Mutations in a minibinder against a CobW domain-containing protein

The target is a CobW domain-containing protein from Strongyloidea, and the sequence used may be a single domain of it. The site consists mainly of strands, with flanking loops and helices, and mixes hydrophobic surface with polar and charged residues.

Target sequence: MFDVIILNEVTHEISDMAEFFKRLKVLLKENAPIVVLSRPKNPPLPVPESCLLLWRKLAPTREEIIAAAKAAQLNHTSFSAAVPISVDRFEWEKILYSGCFPAVKNTIKCTEKEIRDYCNNISGKVAFEEKLNIFLLKDS

Starting minibinder, 64 residues: MKLRRPRNVSLEGAEKITEHRPPDDPDMRITLYQKREDGYLETIVEVEGPNVVVPQPHNELPVN

Predicted starting complex, target first:
């Protein structure tokens, strides 16, 4: 039995989220939460559009996560965090070659040529605000 | 998919992004940090409560 379960950027790998939440629910101690961190289905990332095709196919919407929680009879609250990112274009290119973020390196993918072509059009710094959704799920 | 006990993750060099205190759980705190490491951007979730402190840098799913 667990005092907390954290799902840090894994919702795009879950095929039946309601059933998955039901399975996690039986592993929790009384009053223990499930904390879910996920990126939006349409993330505000400065990447070539083609790099987001698989992500958009696999990632759930905020509404789908909430619906799965309700179907598992879990109370939910949610909030969003804005994560400011500012890097020079060469560091951004390195990040893209590495697969953006460890959690999504297999789903947000760019070819080497796409990365070079995209980053060669950037002058100076890449600055953007990444949005992350946090869900707190509890049995009561 | 693996469920792990929380691992001790260094927050050295990590930047605190936001902290949230759920209104229905006043003893709970959820803190996000960002760490830049070797061309990666890593988001770390720290969950604090009466029974729990868990910095979690990774998206591994539960097993066991």
């Amino acid at each position: 039995m667990f005092d907390v379960i954290i799902l840090n950027e894994v919702t795009h790998e879950i095929s039946d989220m309601a059933e998955f939440f039901k399975r996690l629910k039986v592993l929790l101690k009384e009053n223990a939460p499930i904390v879910v961190l996920s990126r939006p289905k349409n993330p505000p990332l400065p990447v070539p559009e083609s790099c987001l095709l698989l992500w958009r196919k696999l990632a759930p919407t905020r509404e789908e996560i909430i619906a799965a929680a309700k179907a598992a009879q879990l109370n939910h609250t949610s909030f969003s965090a804005a994560v400011p990112i500012s890097v020079d274009r060469f560091e951004w290119e390195k990040i893209l070659y590495s697969g953006c973020f460890p959690a999504v390196k297999n789903t947000i993918k760019c070819t080497e040529k796409e990365i070079r072509d995209y980053c060669n059009n950037i002058s100076g710094k890449v600055a953007f605000e990444e949005k992350l959704n946090i869900f707190l799920l509890k049995d009561s | 998919m693996k469920l792990r006990r929380p691992r001790n993750v260094s927050l050295e060099g990590a930047e605190k992004i936001t902290e949230h205190r759920p209104p229905d759980d006043p003893d709970m705190r959820i803190t996000l940090y960002q760490k830049r490491e070797d061309g990666y951007l890593e988001t770390i979730v720290e969950v604090e409560g009466p029974n729990v402190v868990v910095p979690q840098p990774h998206n591994e799913l539960p097993v066991n």

All structures and outcomes here are computed predictions, and none has been checked by experiment. Each variant is made from and compared with the baseline, the best design up to that point.

1. I30→V + L32→Q + R36→K scores below the starting design. In the binder's second strand, I30 rests on target F79 and I134, L32 rests on target L37 and I134, and R36 hydrogen-bonds to the backbone of target S86. The variant cannot be placed reliably. Making the hydrophobic pair smaller and more polar is a plausible cause, though the lysine may contribute.

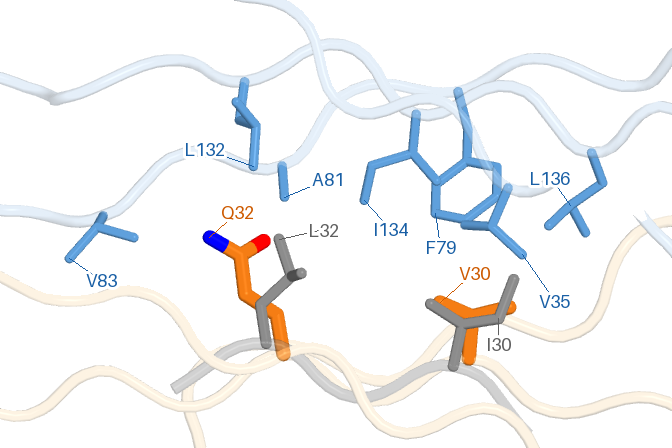
Binder L32→Q and I30→V near target F79, A81 and I134, with old side chains in gray, new ones in orange and target residues in blue. Throughout, dashed lines are the polar contacts of just the one model drawn; some don't hold up in repeat predictions, and the text doesn't count them.

2. I17→D + D25→P + Q34→E is predicted to diminish binding. It removes the first-strand isoleucine lying against target V83 and P84, and the loop aspartate that forms a salt bridge with target K138. It also puts an acid where binder Q34 grazes target E130. Lost contacts and charge repulsion could both matter, but the new binding arrangement is uncertain.

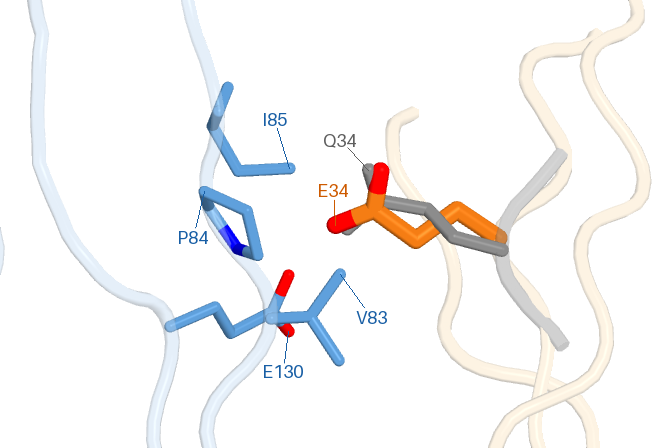
Binder Q34→E with target V83, P84, I85 and E130.

3. L61→Q leaves computed binding about the same, and the baseline stands. The leucine, in the binder's fourth strand, contacts target V10 and F20. The glutamine variant has no dependable placement, but its similar score suggests that these hydrophobic contacts contribute little.

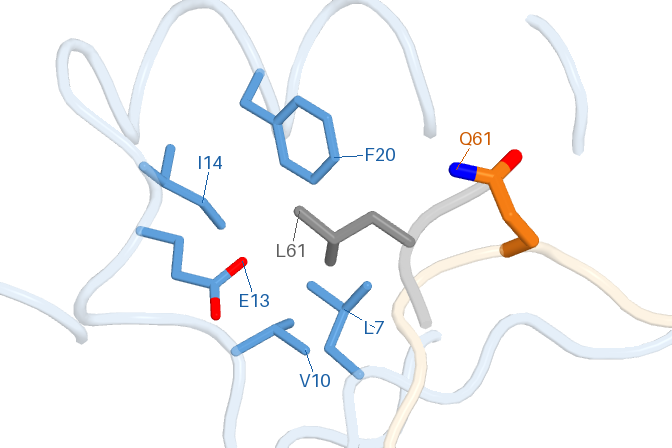
Binder L61→Q with target V10, I14 and F20.

4. D25→W + V52→A + L61→Y scores far above the starting design and becomes the baseline. Binder W25 trades the salt bridge for broad contact with target N75, H76, T77, L136, L137 and K138, while the smaller A52 only brushes target D3 and V4. The binder shifts, and Y61 occupies a different patch from the leucine, against target I85, I95, C100 and F101, with a hydrogen bond to target E130. Tyrosine suits a hydrophobic patch with an acidic edge, since it offers both a ring and a hydroxyl. Both aromatics plausibly help, although their effects are not separated here.

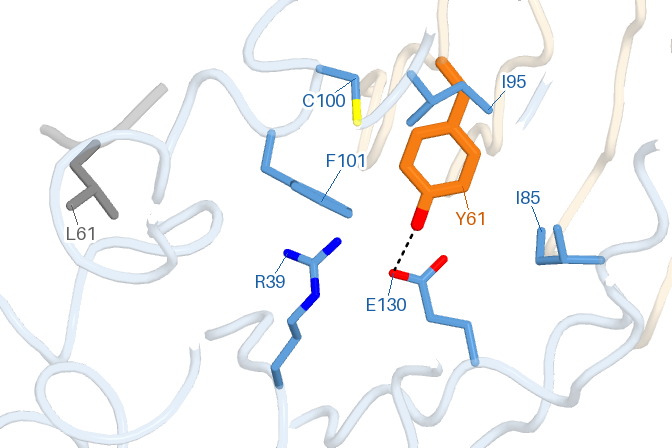
Binder L61→Y with target I85, I95, F101 and E130, the old binder overlaid on the new pose.

5. With I17→R + N59→H, computed binding goes down. Binder R17 gives up the isoleucine's packing against target V83 and scarcely reaches P84. In the fourth strand, H59 hydrogen-bonds to target E9 and R39, whereas N59 bonds to target R39 and E130. A salt bridge from binder R36 to target E91 also disappears. Either mutation could account for the decline.

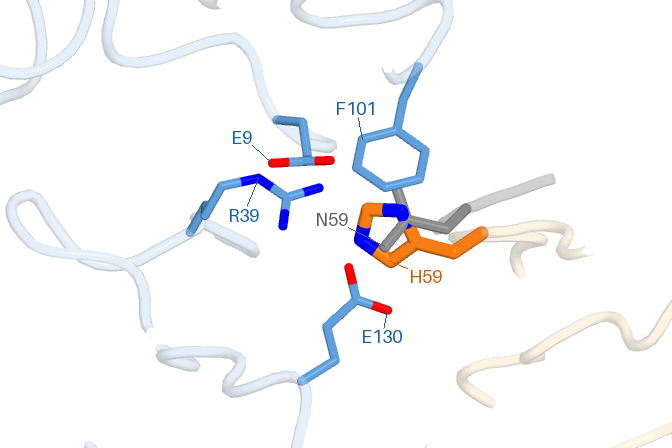
Binder N59→H with target E9, R39, F101 and E130.

6. R5→E + I17→E + P57→H scores far below the baseline. Binder loop position 5 has no stable target contact before or after, and position 57 keeps its backbone hydrogen bond to target N8. The clearest local change is at binder E17, which loses nearly all contact with target V83 and P84. The salt bridge to target E91 is again lost. A charged residue probably fits the nonpolar patch poorly, but that may be only part of the cost.

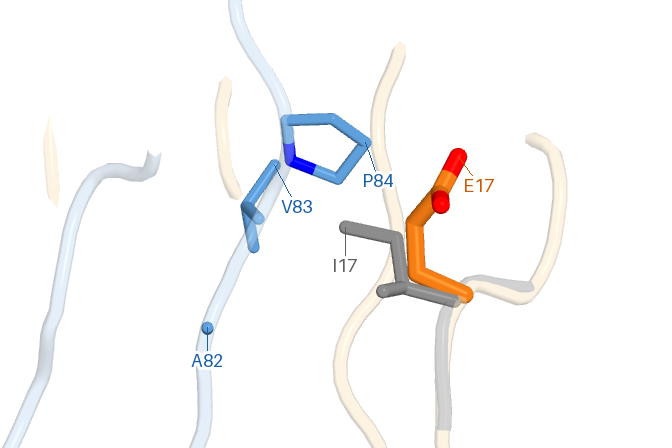
Binder I17→E with target A82, V83 and P84.

7. I30→K + V45→A is predicted to diminish binding sharply. Binder I30 sits among target F79, I134 and L136, and V45, in the third strand, meets target L37. No reliable complex emerges for the variant. A likely reading is that burying a charge while trimming another hydrophobic side chain undermines the packing between the two proteins' strands.

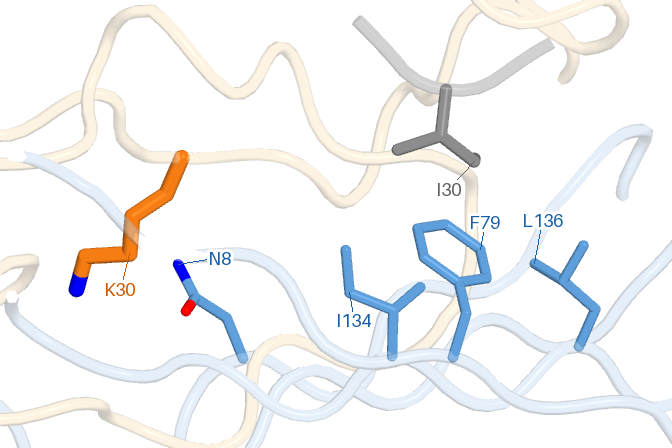
Binder I30→K overlaid on the earlier pose, with target F79, I134 and L136.

8. N51→E sends computed binding steeply down. The loop asparagine lies against target D3, whereas the glutamate finds no lasting partner. The binder shifts, and its W25 loses contact with target N75 and L137. Repulsion between the new acid and target D3 may explain how a change in one loop disturbs packing elsewhere.

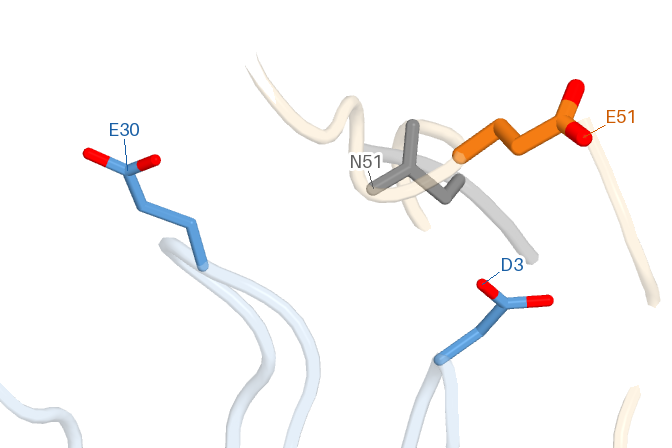
Binder N51→E with target D3 and E30.

9. E60→D scores about level with the baseline and is not kept. This fourth-strand residue skims target C100 as glutamate and target P102 as aspartate. The charge is preserved and neither side chain is closely engaged, which probably explains the indifference to length.

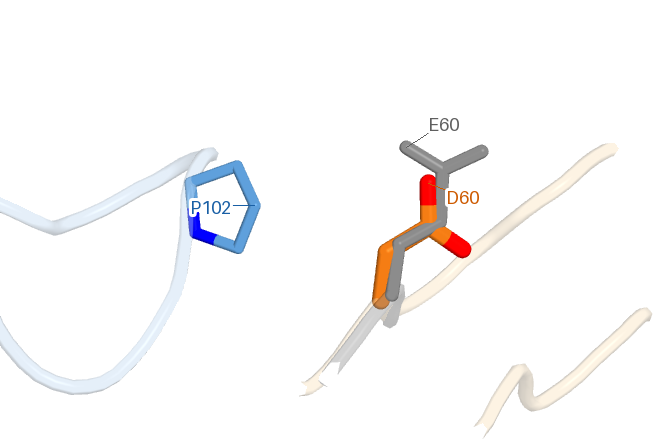
Binder E60→D with target P102.

10. I17→L makes no appreciable difference to predicted binding, so the isoleucine stays. Leucine covers the same target residues, V83 and P84. Together with the declines in variants carrying aspartate, arginine or glutamate here, this suggests that hydrophobic character matters more than branching, although those variants all include other mutations.

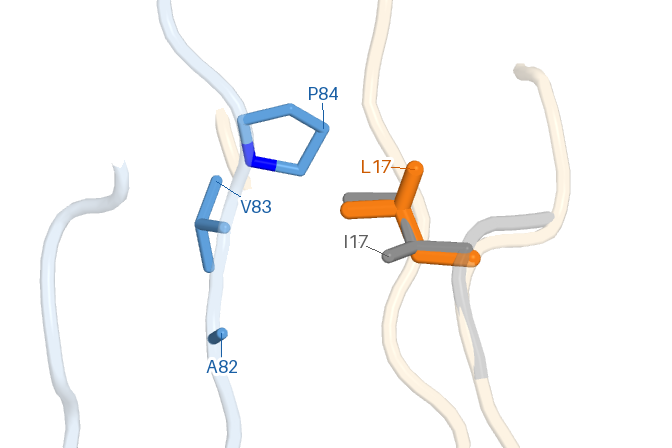
Binder I17→L with target A82, V83 and P84.

11. P57→S is predicted to boost binding and is carried forward. Both residues hydrogen-bond to target N8 through the backbone. Elsewhere, binder M1 loses contact with target V10 and I14, and binder L3 with target L24, so the contacts do not explain the gain. Removing proline's backbone constraint may let the fourth strand adopt a more regular shape.

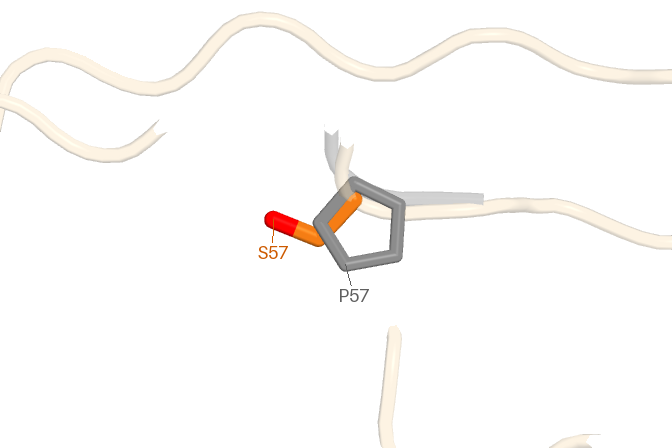
Binder P57→S, with no target residue near enough to draw.

12. G49→V scores far below the new baseline. The glycine, in the binder's third strand just ahead of a loop, makes no persistent target contact, and the variant's position on the target is unresolved. Glycine allows backbone angles that valine disfavors, so the damage may lie in the binder's own fold.

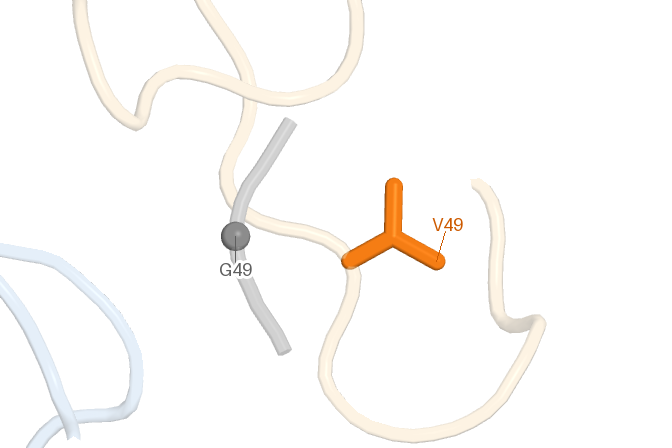
Binder G49→V overlaid on the earlier pose, with no target residue near enough to draw.

13. With W25→D + A52→V, computed binding goes down by a wide margin. These reversions restore the salt bridge to target K138 and the valine's contact with target D3 and V4, but sacrifice the tryptophan's broad footprint. The binder shifts, and its I30 parts from target L136. Because binder Y61 is still present, the W25 and A52 pair matters in its own right. The contacts point to the tryptophan, without isolating it.

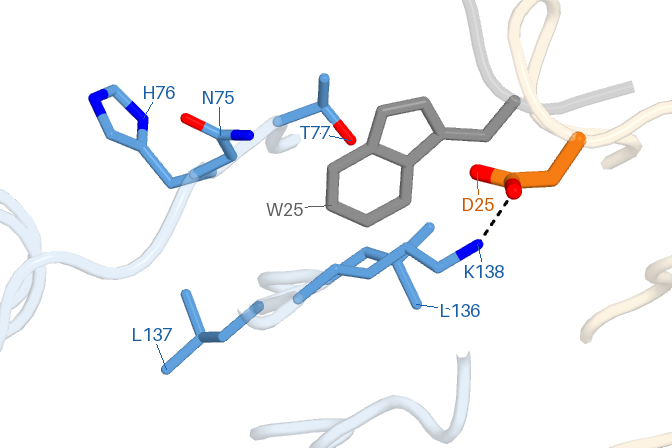
Binder W25→D with target N75, H76, T77, L136, L137 and K138.

14. L3→Y is predicted to diminish binding greatly. The leucine, in the binder's N-terminal loop, leans on target F2. The tyrosine instead hydrogen-bonds to target D3 and contacts target V4, and the binder docks differently. The larger, more polar side chain appears to favor an arrangement whose new contacts do not compensate for the move.

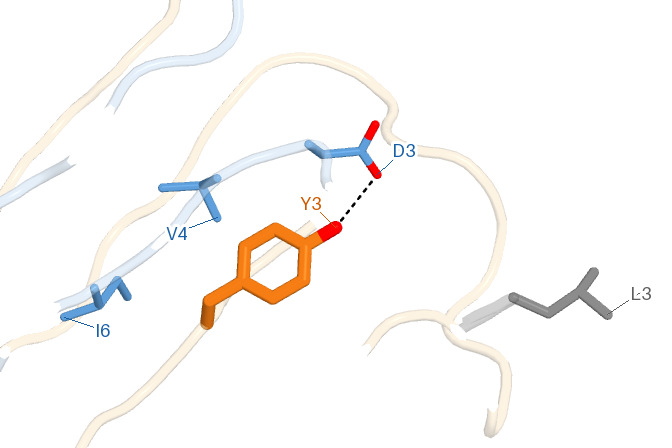
Binder L3→Y with target D3, V4 and I6, the old binder overlaid on the new pose.

15. H58→R scores below the baseline. The fourth-strand histidine hydrogen-bonds to target E9 and lies against target E9, L37 and L132. Arginine keeps the L132 contact and forms salt bridges with target E9 and E130, but it leaves L37 and brings a positive charge close to target R39. That repulsion and the lost packing may outweigh the salt bridges.

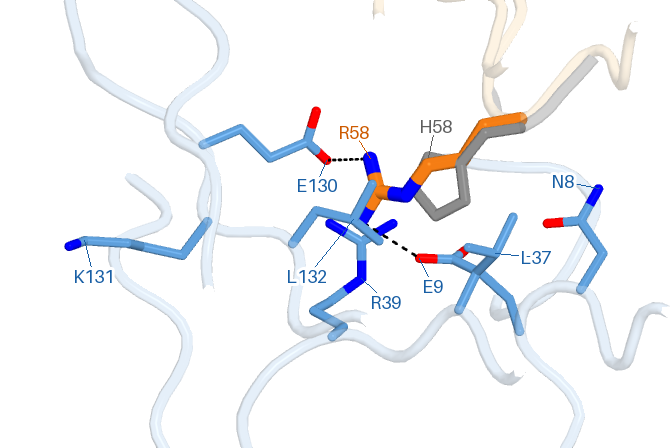
Binder H58→R with target E9, L37, R39, E130 and L132.

16. For N51→Y + N64→W, computed binding goes far down. Binder N51 contacts target D3, while the terminal N64 only glances off target K94. With no trustworthy placement for the variant, contacts cannot show which bulky ring is responsible. Position 51 is a reasonable suspect, given its sensitivity to glutamate.

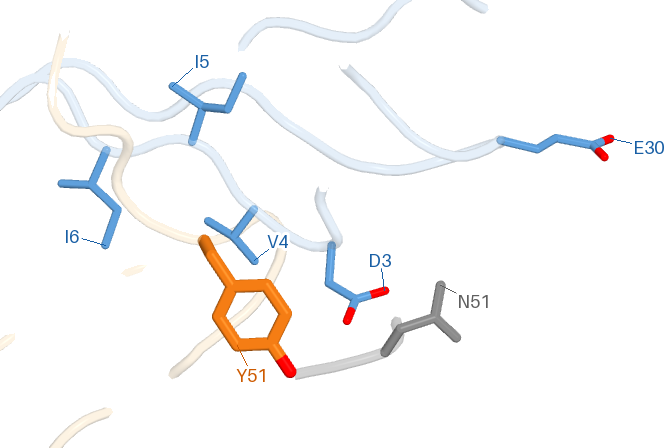
Binder N51→Y overlaid on the earlier pose, with target D3, V4 and E30.

17. Q56→F + H58→E scores above the baseline and replaces it. In the fourth strand, F56 retains the glutamine's contacts with target I6 and N8 and extends to target L37. Binder E58 leaves L37, stays against target L132 and makes a backbone hydrogen bond to target N8, which binder S57 no longer does. The phenyl ring plausibly suits the hydrophobic strand surface. Glutamate avoids arginine's conflict with target R39 but sits near the like-charged target E9, so its own contribution is unclear.

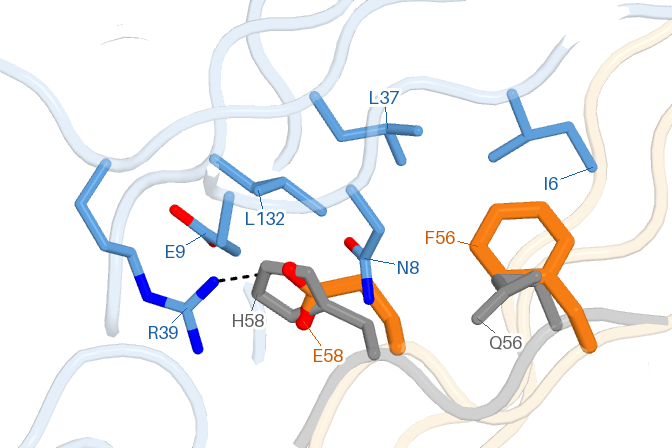
Binder H58→E and Q56→F with target I6, N8, E9, L37, R39 and L132.

The best design is variant 17, which carries D25→W + V52→A + Q56→F + P57→S + H58→E + L61→Y. It scores far above the starting design, and its interface is predicted with confidence.

Final sequence: MKLRRPRNVSLEGAEKITEHRPPDWPDMRITLYQKREDGYLETIVEVEGPNAVVPFSENEYPVN

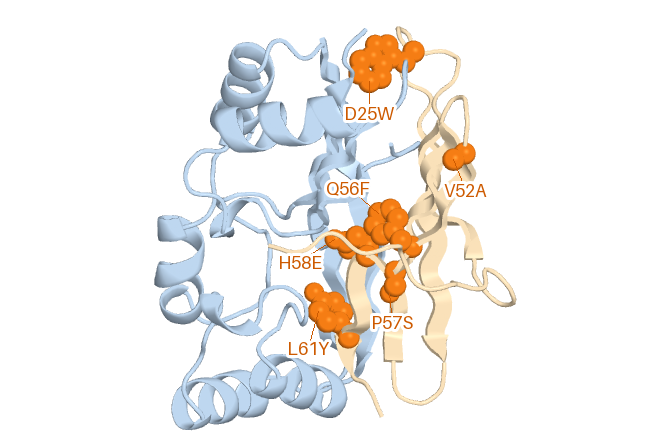
The final complex, with the target in pale blue, the binder in pale orange and side chains that differ from the start as orange spheres.

The predictions favor a binder that covers the target's strands with hydrophobic side chains and places aromatic rings at particular patches. Binder W25 spans target N75 to T77 and L136 to K138. Binder Y61 meets target I85, I95 and F101 while hydrogen-bonding to E130, and binder F56 covers target I6 and L37. Each arrives alongside other mutations, so its individual value is inferred. Around them, the favored design keeps aliphatic residues at binder positions 3, 17, 30, 32 and 45, with isoleucine or leucine equally acceptable at 17. The predictions also prefer glycine to valine at binder position 49, asparagine at 51 and serine to proline at 57, and they accept either acid at 60.

The changes to avoid, as modelled, are charged or polar residues at the hydrophobic binder positions 17, 30 and 32, an acid at 51 beside target D3, arginine at 58 beside target R39, and tyrosine at 3. Salt bridges alone are a poor guide on this target: at binder positions 25 and 58, variants that gain them at the expense of packing score lower.